# Minibinder mutations at an interface with ribonuclease H

The target is ribonuclease H from Jiella.

Target sequence: MQHDQCGHEYVVVHTDGACVGNPGPGGWALVIREVGQDGEASAPRTIVGGASETTSNQMEMAAAVEALKAVSVKSIEIVSDSQYLVKGMTEWLSGWKRRGWKTSDGKPVANRERWLELEALSHGRNIEWTWVRGHSGIRWNVAADKLAQEEARRQQFASLFAA

Starting binder sequence: QEREPFDRETISEAEARRVLAFLRRKADRAGEAAEAGLAEDEELGGLTDEDNDDYDFLRFYLRRR

Co-folded model of the target and the binder:
């Protein structure tokens, strides 16, 4: 009997965002690995991007948006060290929608358009949002962090030349 | 101060959960030290390469259960 395909479509993405100053030049990064039914993960694939003027939270959200765009399988895990991102998607989003996107003191919820984009990209998918503490030595979080910081510095240098 | 290795082919779910919990605590303590500014030692990275290999294996092993 031929062995069943070892890969059911489960993908794990470690995401991170970084900013030089906050606000300031920033970067985001993805480390993408496919996980087979045997529990073996593929070699990582990386994607990076940046912005010349942004915030740390915006880069964390951008990484998650790009992860959901880059990976089309139904079952995905997003691993992030951003409590803002993870709690936003797992705890706060439904309440914000019910209350018209206002905070408890009546001000507009920041980054509303990005939250709506994340919700739309999540539709019909099985997404697990896993928080990990930053700087913990978890290999692929370390890799994502390094890539995001490198991109933030690249954005910083680009700004100096544009001035 | 190395932890004893385990046999990936015979590990029970209970042992896997215990080892994974240990690795998570180790990573968390390293991150807490870094947040507090106590990580002046550049070797404070938390998980070793072997720890990271086992961490991945255990997470994916337990997800299938």
């Amino acid at each position: 009997m031929q062995h069943d395909q070892c890969g059911h479509e489960y993908v794990v993405v470690h995401t991170d965002g970084a900013c030089v100053g906050n606000p300031g030049p920033g970067g985001w990064a993805l480390v993408i690995r496919e996980v087979g039914q045997d529990g073996e993960a593929s070699a990582p694939r990386t994607i990076v991007g940046g912005a010349s003027e942004t915030t740390s939270n915006q880069m964390e959200m951008a990484a998650a948006v790009e992860a959901l765009k880059a990976v089309s399988v139904k079952s995905i895990e997003i691993v992030s060290d951003s409590q803002y991102l993870v709690k936003g998607m797992t705890e706060w989003l439904s309440g914000w929608k019910r209350r018209g996107w206002k905070t408890s003191d009546g001000k507009p919820v920041a980054n509303r358009e990005r939250w709506l984009e994340l919700e739309a990209l999540s539709h019909g998918r099985n997404i697990e949002w896993t928080w990990v503490r930053g700087h913990s030595g978890i290999r692929w979080n370390v890799a994502a962090d390094k890539l995001a910081q490198e991109e933030a510095r690249r954005q910083q240098f680009a700004s100096l030349f544009a001035a | 101060q190395e932890r004893e290795p385990f046999d990936r082919e015979t590990i029970s779910e209970a042992e896997a959960r215990r080892v994974l919990a240990f690795l998570r605590r180790k990573a968390d303590r390293a991150g807490e030290a870094a947040e507090a500014g106590l990580a002046e030692d550049e070797e404070l990275g938390g998980l070793t390469d072997e720890d990271n290999d086992d961490y991945d294996f255990l997470r994916f092993y337990l997800r299938r259960r």

All structures and all effects on binding described here come from computation, not measurement.

## The binder's helices and their polar contacts

The first design combines Asp28→Asn and Asp56→Glu. In the starting binder, which serves as the baseline, Asp28 forms a salt bridge with target Arg133, while Asp56 pairs with target Arg33 and hydrogen-bonds to Trp140. The modelled interaction is essentially unchanged, and the baseline stays. Asn28 hydrogen-bonds to Arg133, and Glu56 retains the partners of the aspartate, although binder Ala30 and Phe60 lose some packing. Both replacements probably preserve enough of the original chemistry.

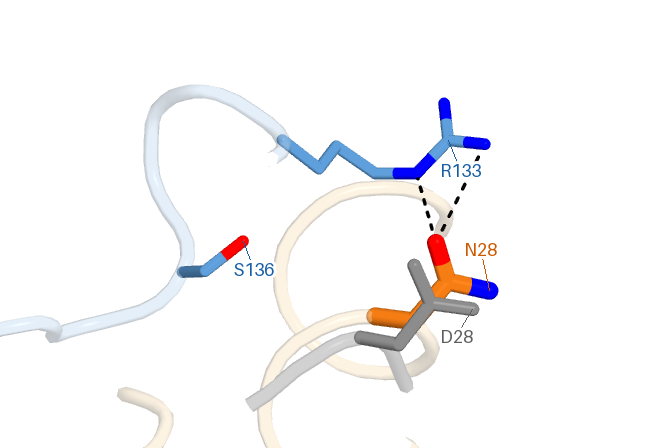
Asp28→Asn beside target Arg133 and Ser136, with the old side chain in gray, the new one in orange and target residues in blue. Each close-up shows one of several predicted models, with close polar atoms joined by dashes; the text goes by what most predictions agree on, which may be fewer bonds.

Arg64→Ser shortens a residue near the end of binder helix 2 that hydrogen-bonds to the backbone of target Gln37 and Asp38. The mutation is computed to be harmless and is not retained. Ser64 makes no lasting contact with the target, suggesting that the arginine's hydrogen bonds contribute little, as is common where water competes for them.

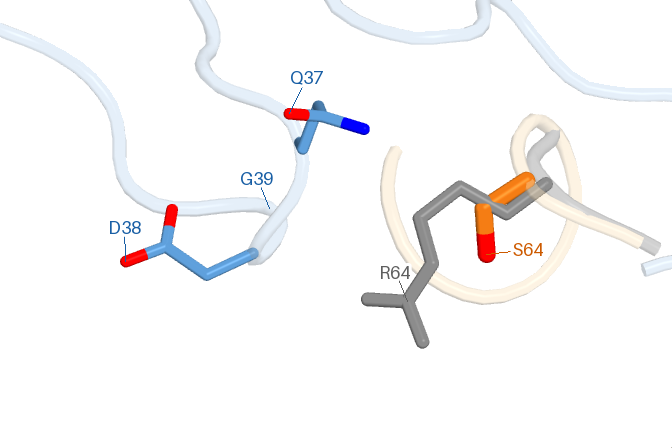
Arg64→Ser near target Gln37, Asp38 and Gly39.

Phe60→Arg replaces an aromatic ring in helix 2 that rests against target Tyr10, Val12, Val35 and Gly39. This design scores level with the baseline, which stands. Arg60 lies against target Val35 and Ala41 and hydrogen-bonds to the Gly39 backbone, but brings its positive charge close to Arg33. Its aliphatic stem and new hydrogen bond may offset the repulsion and the missing ring.

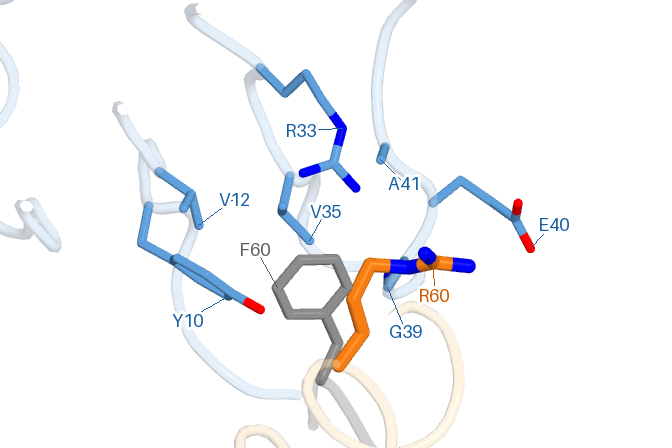
Phe60→Arg among target Tyr10, Val12, Arg33, Val35, Gly39 and Ala41.

## Binder position 32 and target Arg133

Glu32 in binder helix 1 lies against target Arg133 and forms a salt bridge with it. The calculation is indifferent to Glu32→Ile, so the glutamate stays. Ile32 still touches the arginine but cannot pair with its charge. The salt bridge may be dispensable because binder Asp28 and Glu35 also engage Arg133.

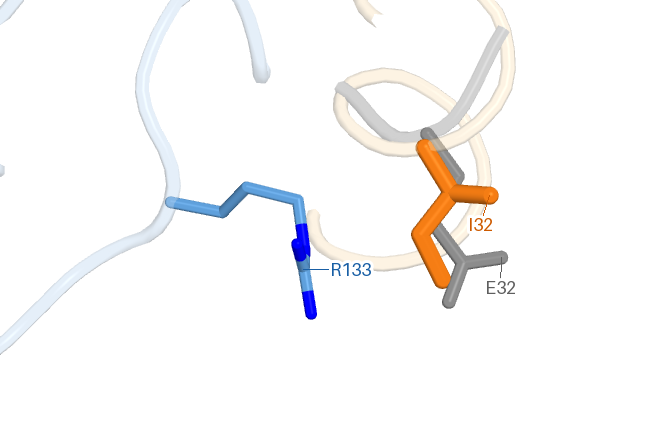
Glu32→Ile next to target Arg133.

Glu32→Tyr exchanges the same acidic partner of target Arg133 for an aromatic ring. Predicted binding is about the same, and the baseline is kept. Although tyrosine can stack on an arginine, Tyr32 only grazes this one, so even close packing from this position appears optional.

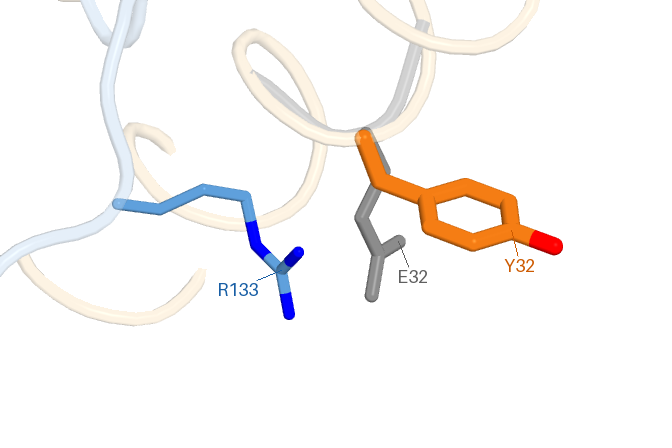
Glu32→Tyr next to target Arg133.

## Target Ile138 and the strand around Tyr10

Tyr55→Ser removes a ring in binder helix 2 that sits against target Ile138. The design is strongly disfavored by the calculation and is discarded. No reliable bound arrangement emerges, so new contacts cannot be assigned. Serine is probably too small and polar to cover the isoleucine, though the tyrosine may also support the binder's own fold.

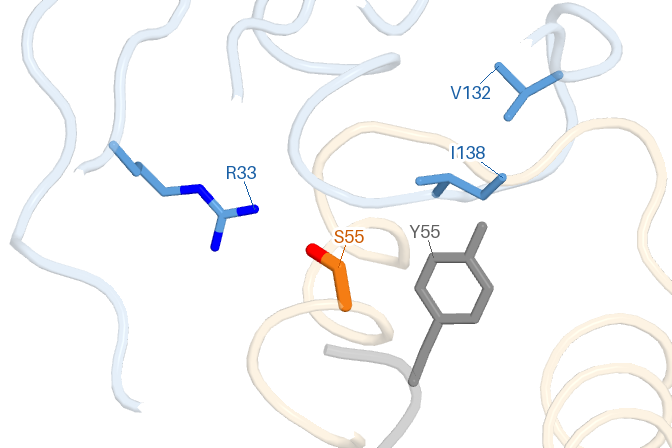
Tyr55→Ser, laid onto the baseline pose, with target Arg33, Val132 and Ile138.

Arg64→Leu puts a hydrophobic residue in place of the arginine that reaches the backbone of target Gln37 and Asp38. The modelled interaction gets stronger, and this design becomes the baseline. Leu64 settles against Glu9 and Tyr10 on a target strand. Since removing the arginine with serine makes no difference, the gain likely comes from this new nonpolar packing.

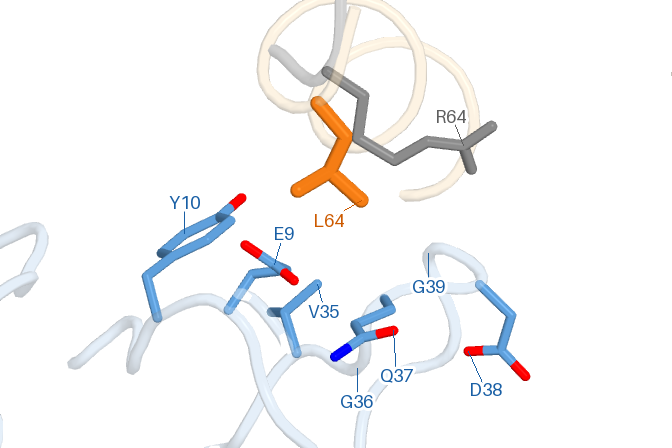
Arg64→Leu with target Glu9, Tyr10 and the stretch from Val35 to Gly39.

Leu47→Asn alters the loop between the binder's helices, where the leucine contacts target Ile138. The design scores far below the baseline, and Leu47 stays. The model cannot place this variant on the target with confidence. Asparagine is close to leucine in size but polar, which suggests that Ile138 needs a hydrophobic neighbor here.

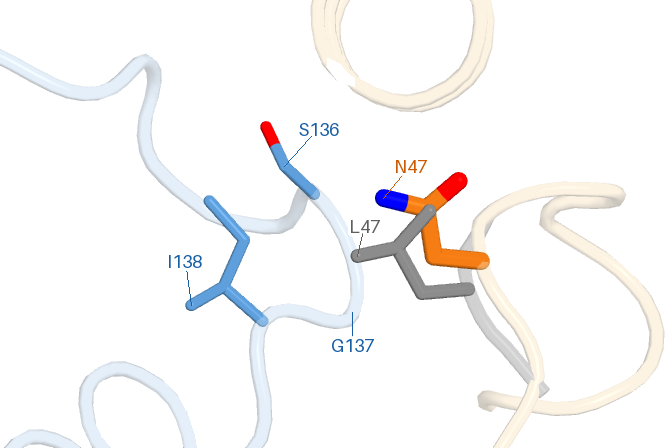
Leu47→Asn, laid onto the baseline pose, with target Ser136, Gly137 and Ile138.

## The surface around target Arg133

Glu32→Trp places the largest aromatic side chain where the binder's glutamate pairs with target Arg133. The mutation is computed to be neutral and is not adopted. Trp32 makes only glancing contact with the arginine. As with isoleucine and tyrosine, the result points to a peripheral position with little to gain from bulk.

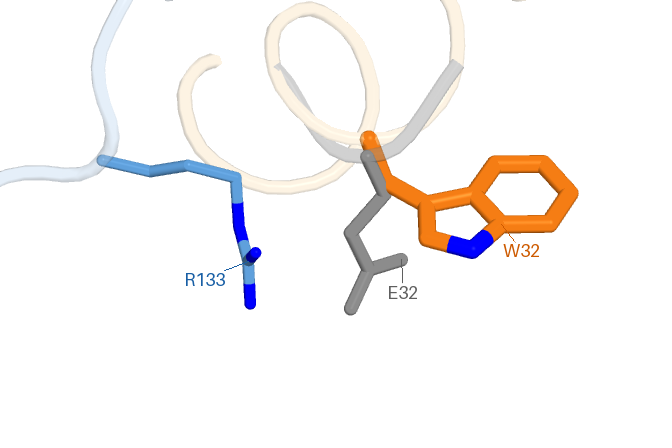
Glu32→Trp next to target Arg133.

Asp28→Trp is paired with Gly46→Tyr. Binder Asp28 is salt-bridged to target Arg133, and Gly46 in the loop just brushes target Ser136. The pair scores on a par with the baseline, which remains in place. Trp28 lies against target Trp131 and Arg133, Tyr46 finds no stable partner, and binder Ala34 loses contact with target His135. The added packing may simply balance what is lost.

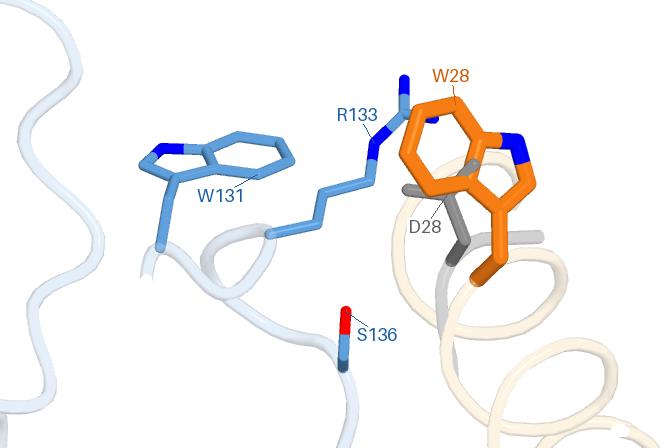
Asp28→Trp with target Trp131, Arg133 and Ser136.

## Target residues Gly137 to Trp140

The next design carries Gly45→His and Asn52→Glu. Binder Gly45 lightly touches target Gly137, while Asn52 in helix 2 hydrogen-bonds to the backbone of Gly137 and Arg139 and rests against Ile138 and Arg139. The combination is computed to be highly unfavorable and is dropped.

His45 has no consistent contact, and Glu52 keeps the bond to Arg139 but not the one to Gly137. Binder Ala27 and Asp49 also lose their backbone hydrogen bonds to target Ser136 and Arg139. Glutamate lacks the donor group of an amide, and histidine may restrict a loop shape that glycine allows, so either mutation could be responsible.

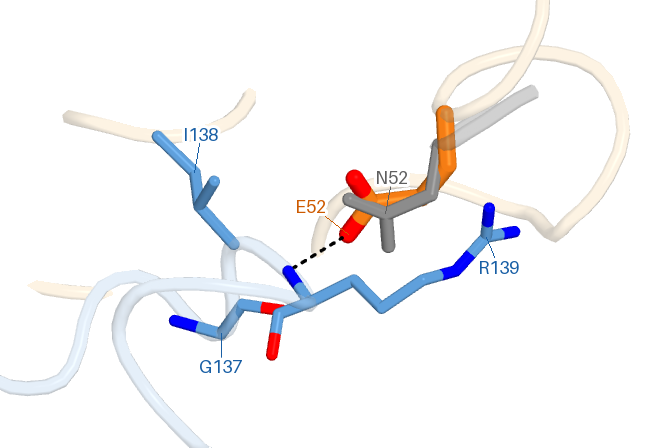
Asn52→Glu with target Gly137, Ile138 and Arg139.

Asp28→Asn returns together with Asn52→Gln, changing a binder residue that pairs with target Arg133 and another that bonds to the backbone of Gly137 and Arg139. The modelled interaction gets much weaker, and the baseline holds. No dependable pose is available to inspect. Asn28 is tolerated in the first design, so suspicion falls on Gln52, whose extra methylene could push the amide out of register with the target backbone. Gln52 is not tested alone, however.

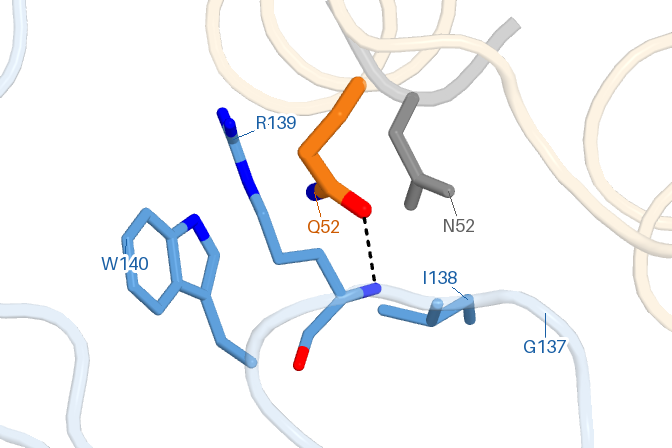
Asn52→Gln with target Gly137, Ile138, Arg139 and Trp140.

Glu35→Asp and Asp56→Gln alter two acidic binder residues. Glu35 pairs with target Arg133, and Asp56 pairs with Arg33 and hydrogen-bonds to Trp140. Together they are predicted to be very harmful, and neither is kept. The placement of the binder is too uncertain to give contacts. Glutamine resembles the glutamate tolerated at position 56 but lacks its charge, making the loss of the Arg33 salt bridge a plausible cause. The shorter reach of Asp35 could also matter.

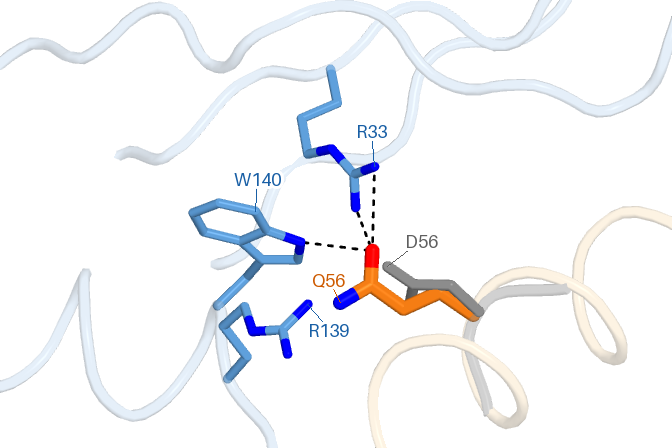
Asp56→Gln with target Arg33, Arg139 and Trp140.

## The target's sheet and the Ser136 to Arg139 loop

Leu47→Ile and Phe60→Ile change two hydrophobic binder residues. Leu47 contacts target Ile138, and Phe60 covers Tyr10, Val12, Val35, Gly39 and Ala41. The design is favored by the calculation and becomes the baseline, with Leu64 carried along.

Ile47 touches both Gly137 and Ile138 of the target, while Ile60 sits on a smaller patch at Val35 and Gly39. Binder Asp28 disengages from target Arg133, and Ala27 loses its hydrogen bond to Ser136. The β-branched side chains may fit more snugly, but the contacts do not clearly explain the gain, and neither mutation can be credited alone.

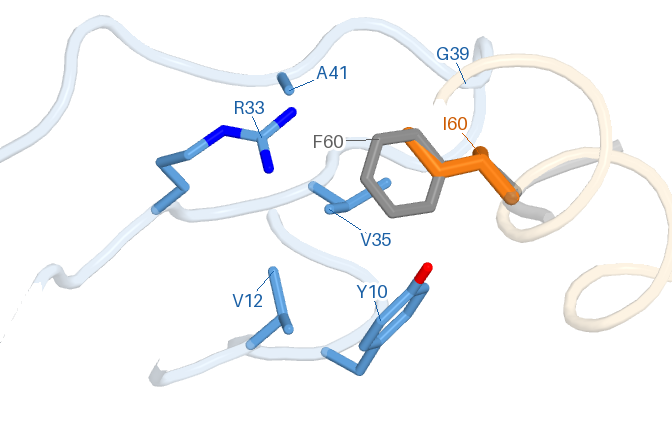
Phe60→Ile among target Tyr10, Val12, Arg33, Val35, Gly39 and Ala41.

Ala27→Val is combined with Asp56→Ser. Ala27 in binder helix 1 contacts target Ile138, and Asp56 forms the salt bridge to target Arg33. This design scores well below the baseline, a large drop, and is set aside. Val27 still touches Ile138, Ser56 offers Arg33 only a hydrogen bond, and binder Ala30 and Arg63 gain contacts with target Ser136 and Ser75. The result again fits a need for negative charge at position 56, although crowding by valine cannot be excluded.

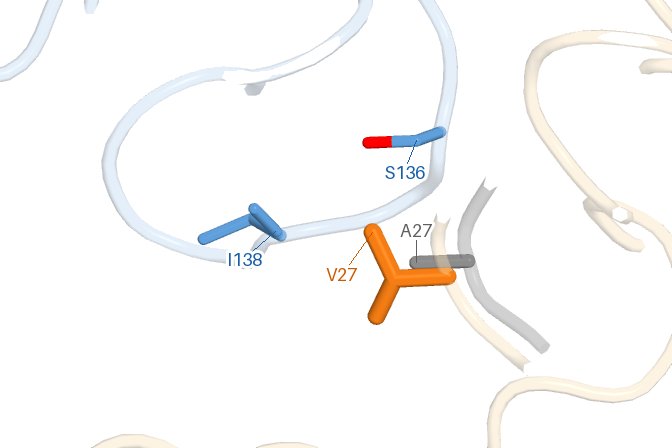
Ala27→Val with target Ser136 and Ile138.

Asp49→Pro changes a residue at the start of binder helix 2 that holds target Arg139 through a salt bridge and a backbone hydrogen bond. The calculation shows no appreciable preference, and Asp49 stays. Pro49 gives up the salt bridge but preserves the backbone bond. Proline is often accommodated in the first turn of a helix, and binder Asp53 probably supplies enough charge for Arg139.

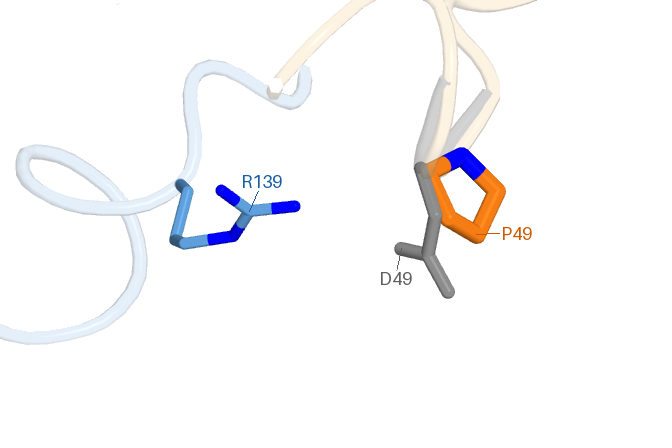
Asp49→Pro next to target Arg139.

## The interface as a whole

The best design carries Leu47→Ile, Phe60→Ile and Arg64→Leu. It scores above the starting binder, and its interface is predicted with confidence.

Final binder sequence: QEREPFDRETISEAEARRVLAFLRRKADRAGEAAEAGLAEDEELGGITDEDNDDYDFLRIYLRLR

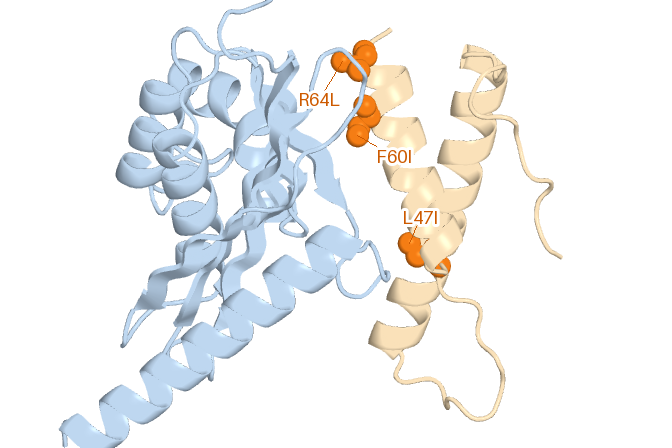
The final complex, with the target in pale blue, the binder in pale orange and the side chains that differ from the start as orange spheres.

The predictions favor hydrophobic cover for target Ile138, supplied by binder Tyr55 and by isoleucine or leucine at position 47, with Ala27 alongside. The clearest things to avoid are serine at 55 and asparagine at 47. On the target's sheet, they favor leucine at binder position 64 against Glu9 and Tyr10. Position 60, over target Val35, accepts varied side chains, with isoleucine favored in combination with Ile47.

Among polar contacts, the predictions favor keeping binder Asn52 against the backbone of target Gly137 and Arg139, and an acidic residue at 56 facing target Arg33. Both preferences rest on paired mutations, so the accompanying changes at Ala27, Glu35 and Gly45 also warrant caution. The binder's salt bridges from Asp53 to target Arg139, Arg59 to Glu77 and Arg63 to Glu128 persist but are untested. Those from binder positions 28, 32 and 49 each appear dispensable, and the aromatic residues tried at 28, 32 and 46 bring no predicted benefit.